The target is the serine-protein kinase RsbW from Stappiaceae.

Target sequence: MTSVLGTLEVANELDELSRIYTFLDDLAARHGLDDHIRRHLSLIVEELFSNTVSYGYPEAVADTIKTELTKEGDRLILTLEDHATSFDTGTAPVLDMTEMSAEDMSVGGLGLFLVHQVSEEVSHSRKDGTNTTRVVLRLGSNGSDQN

Starting minibinder sequence: DRRDRRRRRRRRLRRERRELRRLLRLFDVLMEPLEERPDDDPNHHPDDDEFVRLAKLLIKLIAKERRRLRRFRRR

Predicted starting complex, target first:
Amino acid sequence: MTSVLGTLEVANELDELSRIYTFLDDLAARHGLDDHIRRHLSLIVEELFSNTVSYGYPEAVADTIKTELTKEGDRLILTLEDHATSFDTGTAPVLDMTEMSAEDMSVGGLGLFLVHQVSEEVSHSRKDGTNTTRVVLRLGSNGSDQN
Amino acid sequence: DRRDRRRRRRRRLRRERRELRRLLRLFDVLMEPLEERPDDDPNHHPDDDEFVRLAKLLIKLIAKERRRLRRFRRR
Repeated sequence: MTSVLGTLEVANELDELSRIYTFLDDLAARHGLDDHIRRHLSLIVEELFSNTVSYGYPEAVADTIKTELTKEGDRLILTLEDHATSFDTGTAPVLDMTEMSAEDMSVGGLGLFLVHQVSEEVSHSRKDGTNTTRVVLRLGSNGSDQN
Repeated sequence: DRRDRRRRRRRRLRRERRELRRLLRLFDVLMEPLEERPDDDPNHHPDDDEFVRLAKLLIKLIAKERRRLRRFRRR
């Protein structure tokens, strides 16, 4: 059974992250999501949203970024939808520490790497100028569906 | 000119605080598998050497960002 837990639309501005965190915190409390899942959702949203806002609008065009959280059995599905330029969020970055110095490190690549590490699935699609990034999280082995 | 410098300083301070918060979150998530699954099969974890290298990188980045914030907050 698939049910939408909530949907939030915000402007493409970094200050809007606080609204997304509040949205996810409220959903987590309402649906009994533990601190582990809440922390992962916050990381995923911060990395994906901040990358889109920072790099996806070179002409400073105003946009609305939609965040949706859906539950399907023992999985949570987080989607972000925007009209930014295309970004490949579905391919995990490769981090090779032997080739990089600390001064050459990119936090953006590390962030996306960790998004992939904590997610069961990360995929990206683009249709008619709309990007959709889909992230799947597993709720854990003792997750029973209760009223 | 002084007003412009204060505005630029406030924007940079907000940016640096957000970056520190982000780095701390990345570190917290990186360390979770080591805390929550100590008796799990290590074959499903990243290489221990890779975790250590990533943790050391994040510690260096956090220290660097804290130094930047101290310079802004020196009154």

All structures and effects on binding described here come from calculation, not experiment.

## Trial 1: P33F/L61K

Binder P33, in helix 1, has no stable contact with the target, and L61, in helix 2, only grazes target A102, V107 and their immediate surroundings. P33F/L61K is predicted to be beneficial and becomes the parent sequence.

F33 rests against target Q117 and V118. K61 lies along target A102, M105 and V107, hydrogen bonding to the backbone of A102 and M105. Removing a proline probably steadies the helix while the ring covers nonpolar surface, and lysine can donate to carbonyls as leucine cannot. Either substitution could carry the gain.

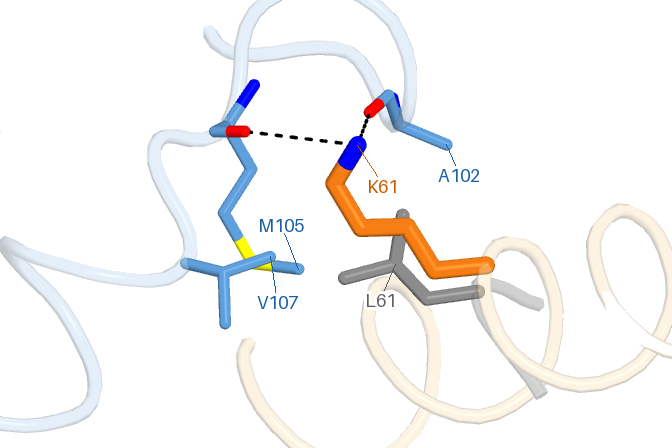
L61K near target A102, M105 and V107, with the old side chain in gray, the new one in orange and target residues in blue. The close-ups each come from a single predicted structure, whose polar contacts are dashed; the description keeps to bonds found in a majority of the models.

## Trial 2: R22L/K60W/K61L

Binder R22, in helix 1, forms a salt bridge with target E47, hydrogen bonds to N51 and touches E46 and V107. In helix 2, K60 leans on target A102, and K61 holds its backbone hydrogen bonds. The calculation strongly disfavors R22L/K60W/K61L.

The binder can no longer be placed reliably. Leucine cannot reproduce the polar bonds of R22 or K61, a plausible cause, though K60W may contribute.

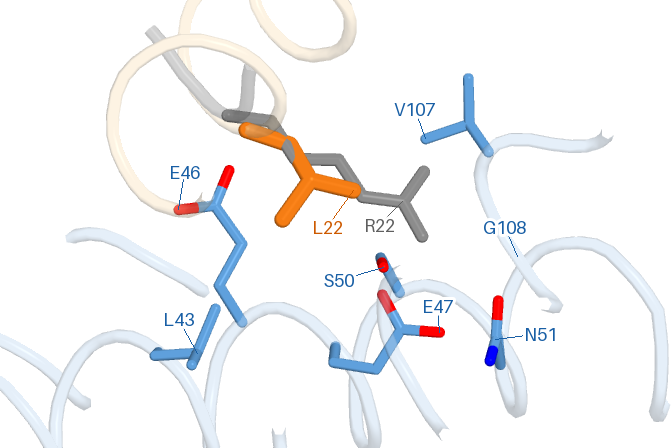
R22L with nearby target residues, including E46, E47, N51 and V107.

## Trial 3: L57V/R66K

In binder helix 2, L57 touches target M100, S101, A102 and M105, while R66 has no lasting partner. L57V/R66K is predicted to be neutral, and the parent sequence stays.

V57 reaches only target A102, and K66 remains unengaged. The leucine's wider reach apparently adds little.

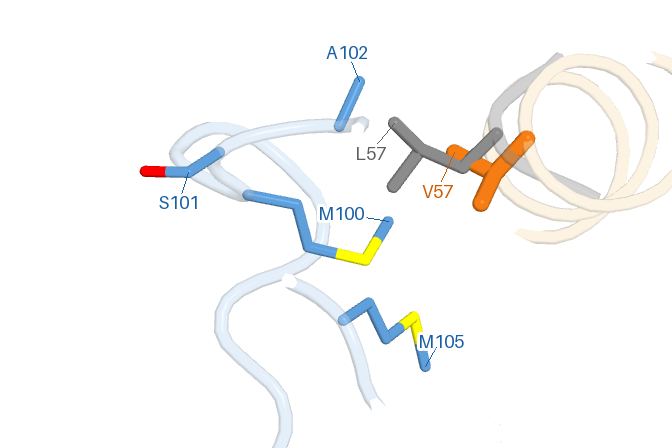
L57V beside target M100, S101, A102 and M105.

## Trial 4: L26Q/L57V

Binder L26, in helix 1, sits against target L43, E47 and L114. L26Q is paired with L57V, which again shortens the side chain beside target M100 to A102. The pair is expected neither to help nor to hurt and is not kept.

Q26 hydrogen bonds to target E47 and the V107 backbone, keeping L114 but leaving L43. V57 meets target A102 and E103. The new polar bonds may roughly repay the lost packing and the cost of taking an amide out of water.

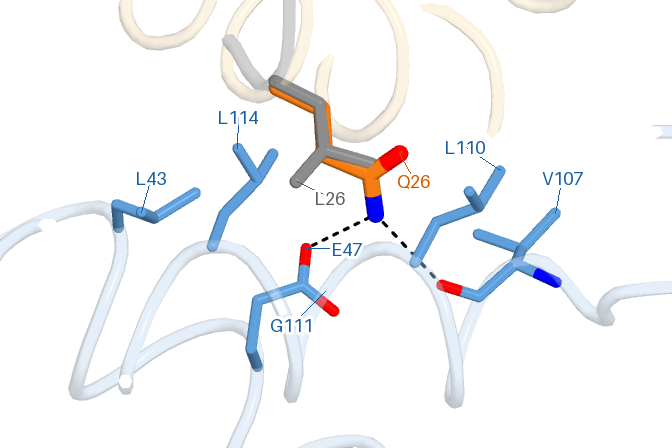
L26Q among target L43, E47, V107, L110, G111 and L114.

## Trial 5: R18G/E19D/L23V

Binder R18 touches target L14 and forms a salt bridge with D15. Further along helix 1, E19 brushes target V107, and L23 rests on it. Shortening all three through R18G/E19D/L23V is predicted to be highly deleterious.

G18 only skims target E46, D19 has no stable contact, and V23 hardly reaches target V107. The lost salt bridge and thinner packing are likely causes, and each replacement is also a poorer helix former.

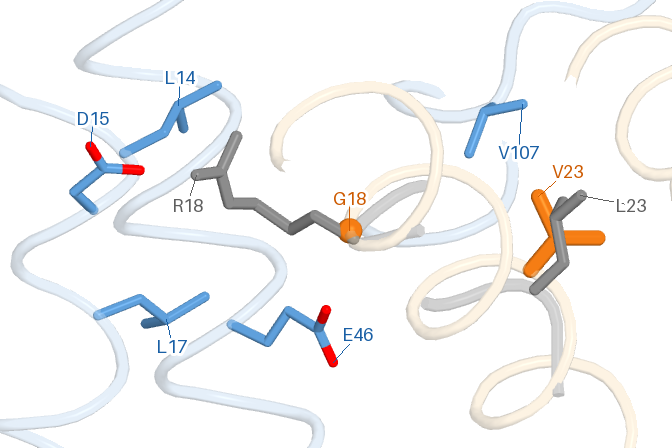
R18G/L23V with target L14, D15, L17, E46 and V107.

## Trial 6: E50V/L54D

In binder helix 2, E50 touches target M97, and L54 occupies a hydrophobic patch made of target L95, M97, L110 and F113. E50V/L54D is expected to hurt badly.

V50 loses hold of the target, D54 retains only target L110, and binder L57 parts from target M100 and S101. A carboxylate is costly to bury among nonpolar groups, making L54D the likelier cause, although it is not tested alone.

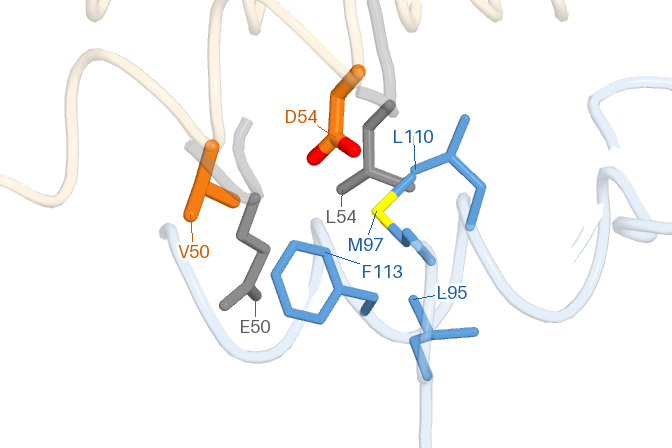
E50V/L54D against target L95, M97, L110 and F113.

## Trial 7: F27H/L54V

Binder F27, in helix 1, makes no consistent target contact, while L54 sits on the hydrophobic patch around target L110 and F113. F27H/L54V is heavily disfavored by the calculation.

H27 stays off the target, and V54 touches target L95, M97, F113 and L114. The binder shifts, separating its R18 from target L14 and D15. F27 may support the binder's own fold, or the smaller valine may reseat the helices in this sequence; the contacts do not decide between these.

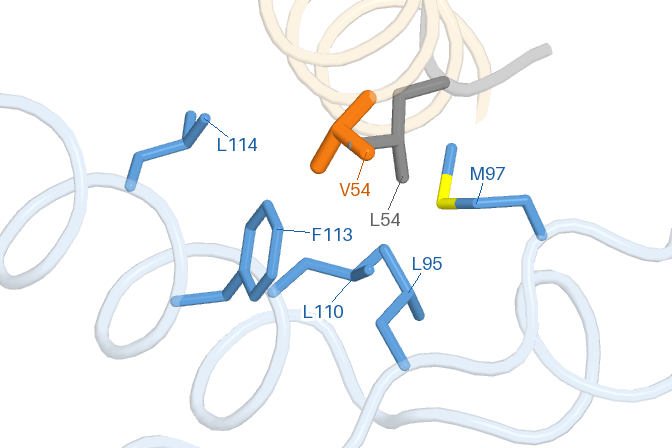
L54V with target L95, M97, L110, F113 and L114.

## Trial 8: R22N/R25Y/L57M

Binder R22 pairs with target E47. One turn along, R25 forms a salt bridge with target E46, hydrogen bonds to Y21 and touches S42 and L43. Binder L57 lies by target A102 and its neighbors. R22N/R25Y/L57M is predicted to be severely deleterious.

No dependable arrangement of the complex emerges. Leaving the adjacent target glutamates without positive partners seems a likelier explanation than the conservative change at position 57.

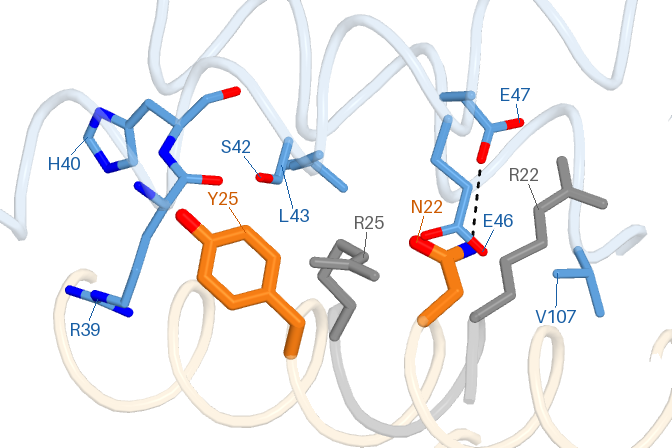
R22N/R25Y near target residues including S42, L43, E46 and E47.

## Trial 9: L30W/L58W

Binder L30, in helix 1, touches target L114, and L58, in helix 2, touches target L110. The calculation strongly disfavors enlarging both with L30W/L58W.

The binder's position becomes too uncertain to assign contacts. One or both indole rings probably exceed the space available between the binder helices and the target.

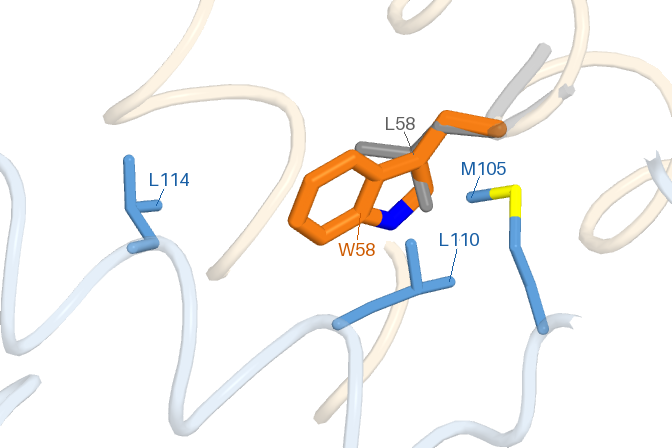
L58W beside target M105, L110 and L114.

## Trial 10: R18Y/L54F

Aromatic rings replace binder R18, the partner of target L14 and D15, and binder L54, which touches target L95, M97, L110 and F113. R18Y/L54F is expected to hurt considerably.

Y18 touches target L14 and L17 and hydrogen bonds to S50, but the salt bridge is gone. F54 keeps target L95 and F113 while losing M97 and L110. The missing charge pair, a poor fit of the ring at 54, or both may outweigh the new contacts.

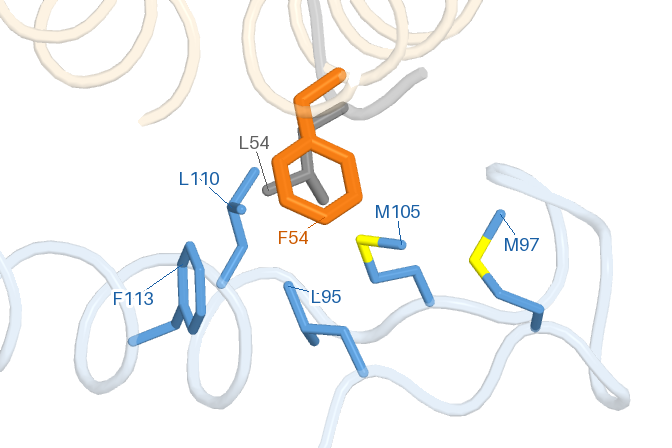
L54F among target L95, M97, M105, L110 and F113.

## Trial 11: L26W/E32Q

Binder L26 contacts target L43, E47 and L114. E32, also in helix 1, forms a salt bridge with target R39 and a hydrogen bond with H40. L26W/E32Q is predicted to be strongly deleterious.

W26 hydrogen bonds to target E47 and spreads over M105, L110, G111 and L114, but binder R22 and L23 lose target V107. Q32 only grazes its site, and binder D28 now pairs with target R39. The tryptophan may wedge its neighbors away, and neutralizing E32 may add to the cost.

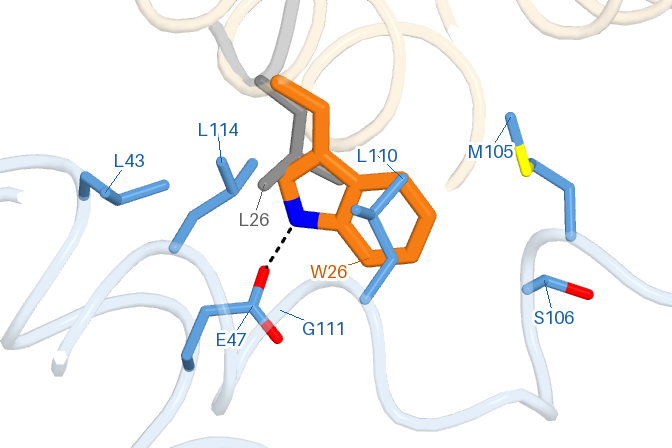
L26W with target residues including E47, M105, L110, G111 and L114.

## Trial 12: R22I/R25T

Only the binder arginines paired with target E47 and E46 change here. R22I/R25T is sharply disfavored by the calculation.

Again the binder finds no reliable placement. This isolates the two positions as a pair, though not individually. Loss of charge complementarity is the likely reason, perhaps compounded by placing beta-branched residues in a helix.

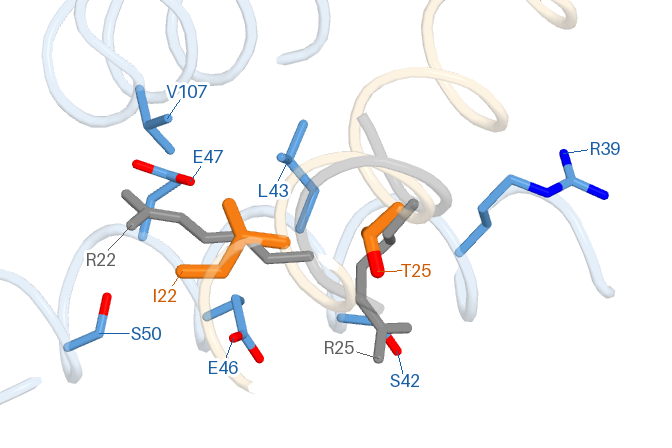
R22I/R25T near target residues including S42, E46, E47 and V107.

## Trial 13: L30A/L54V/L57V

Three binder leucines shrink: L30 beside target L114, L54 on the patch around target L110, and L57 near target A102. The calculation favors L30A/L54V/L57V, which becomes the parent sequence.

A30 scarcely reaches target L114, V54 touches target L110, and V57 meets target A102 and E103. Meanwhile binder L26, F51 and K61 gain contact with target G111, L114 and L110, respectively. Smaller side chains may let the helices settle closer. L54V also appears in the disfavored trial 7, so either F27H does the damage there or the valine's effect depends on its neighbors.

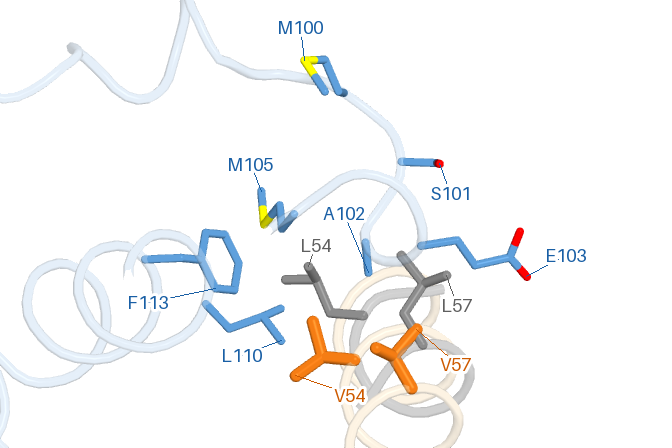
L54V/L57V with target residues including A102, E103, L110 and F113.

## Trial 14: E19L/L26Q

In the new parent sequence, binder E19 brushes target V107, and L26 touches target L43, E47, G111 and L114. E19L/L26Q is expected to help, and both substitutions are carried forward.

L19 settles on target V107. Q26 hydrogen bonds to target E47 and the V107 backbone while lying against L110, G111 and L114, and binder R22 regains its hydrogen bond to target N51. Since L26Q belongs to a neutral pair in trial 4, the gain may come from the nonpolar contact of L19, or from glutamine fitting the trimmed interface better.

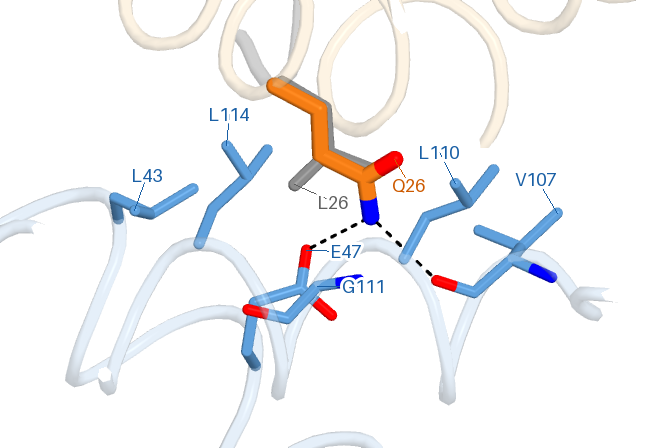
L26Q surrounded by target L43, E47, V107, L110, G111 and L114.

## Trial 15: D39R/E50L

Binder D39 lies in the loop between the helices with no regular target partner, and E50 now touches target F113. D39R/E50L is predicted to be neutral and is not retained.

R39 of the binder stays unengaged, and L50 keeps the contact with target F113. That contact seems not to require a charge.

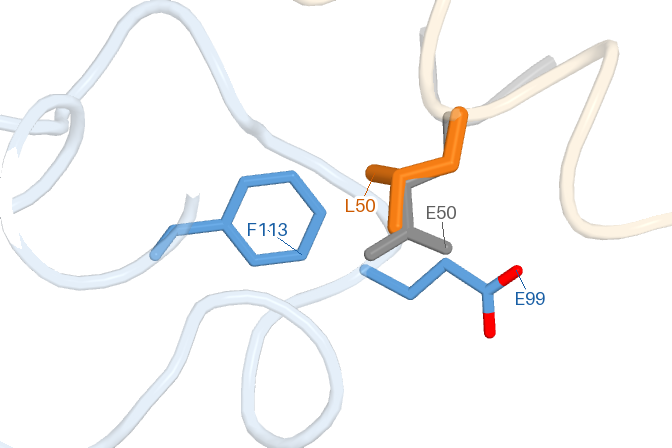
E50L next to target E99 and F113.

## Trial 16: R5P/D39R

Neither binder R5, early in helix 1, nor D39 in the loop holds a contact with the target. R5P/D39R is neither favored nor disfavored by the calculation, so the parent sequence stands.

The replacements also stay off the target. Proline usually disrupts a helix, but here it is probably too far from the interface to matter.

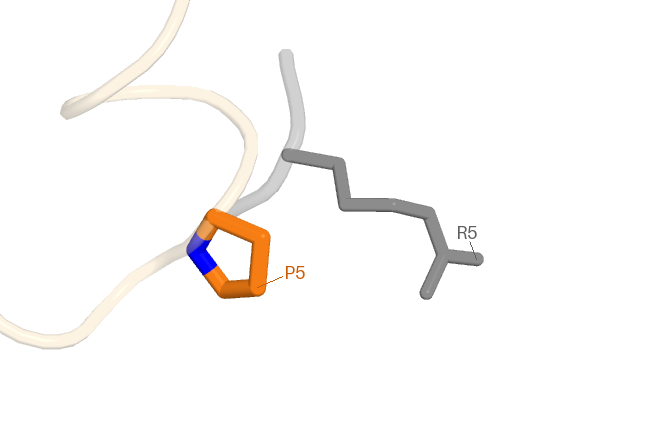
R5P, with no target residue near enough to be drawn.

## Trial 17: V29I/D39R

Binder V29, in helix 1, touches target R39 and L43, while binder D39 has no stable partner. V29I/D39R is expected to make little difference and is not adopted.

I29 keeps target L43 and trades target R39 for L114, and the loop arginine again finds no partner. The site appears to tolerate an extra methyl group without profiting from it.

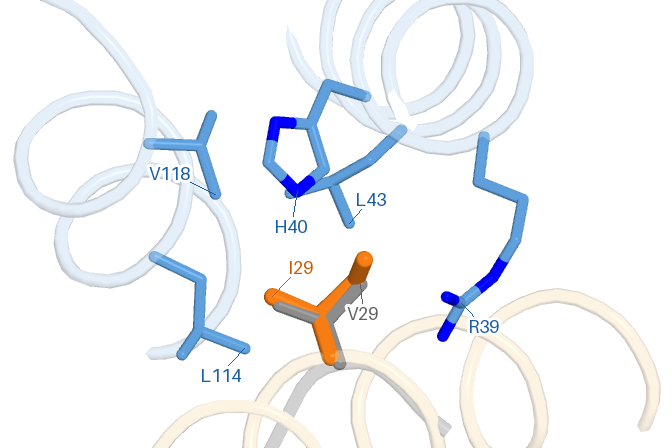
V29I with target R39, H40, L43, L114 and V118.

## Trial 18: R22M/F33W/E50A

Binder R22 bonds to target E47 and N51, F33 rests on target Q117 and V118, and E50 touches target F113. R22M/F33W/E50A is predicted to be highly deleterious.

M22 retains only target E46, W33 hardly reaches target Q117, and A50 lies by target M97. Loss of the salt bridge would fit every other replacement of R22, although the poorly seated tryptophan may share responsibility.

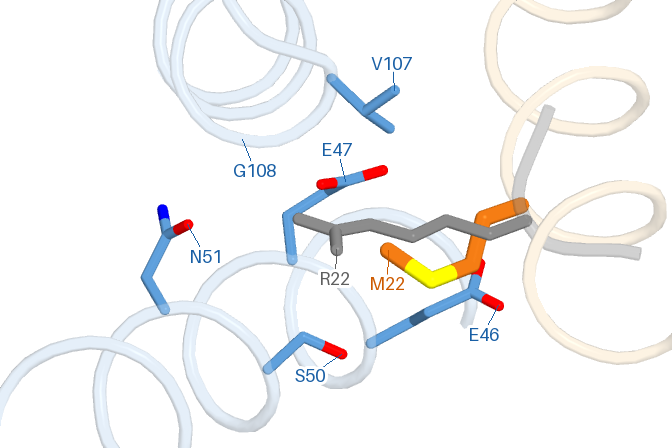
R22M near target E46, E47, S50, N51, V107 and G108.

## The resulting design

The best design is the parent sequence from trial 14, carrying E19L/L26Q/L30A/P33F/L54V/L57V/L61K. The calculation strongly favors it over the start and models its interface with confidence.

Final sequence: DRRDRRRRRRRRLRRERRLLRRLLRQFDVAMEFLEERPDDDPNHHPDDDEFVRVAKVLIKKIAKERRRLRRFRRR

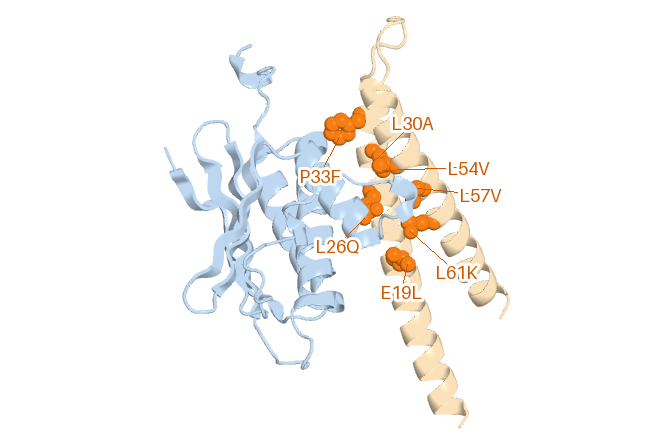
The whole final complex, with the target in pale blue, the binder in pale orange and side chains that differ from the start as orange spheres.

## What the predictions favor

The predictions favor a first helix that matches the target's charges: binder R22 and R25 against target E47 and E46, R18 against target D15, and E32 against target R39 and H40. Every trial that removes one of these charges is strongly disfavored, although none changes a single residue alone.

Between them, the favored design has leucines at 19 and 23 on target V107, valine at 29 on target L43 (isoleucine is tolerated), and phenylalanine at 33 on target Q117 and V118. Position 26 accepts leucine or a glutamine that hydrogen bonds to target E47 and the V107 backbone.

Helix 2 covers target A102, L110 and F113 with F51 and compact valines at 54 and 57, favored together with alanine at 30. K61 ends up lying on target L110, without its earlier backbone hydrogen bonds. Binder positions 5, 39 and 66 appear indifferent to the substitutions tried.

The predictions argue against removing the salt bridges, placing a carboxylate at 54, and crowding positions 26, 30 or 58 with tryptophan. Matched charges around modestly sized side chains are expected to serve better than added bulk.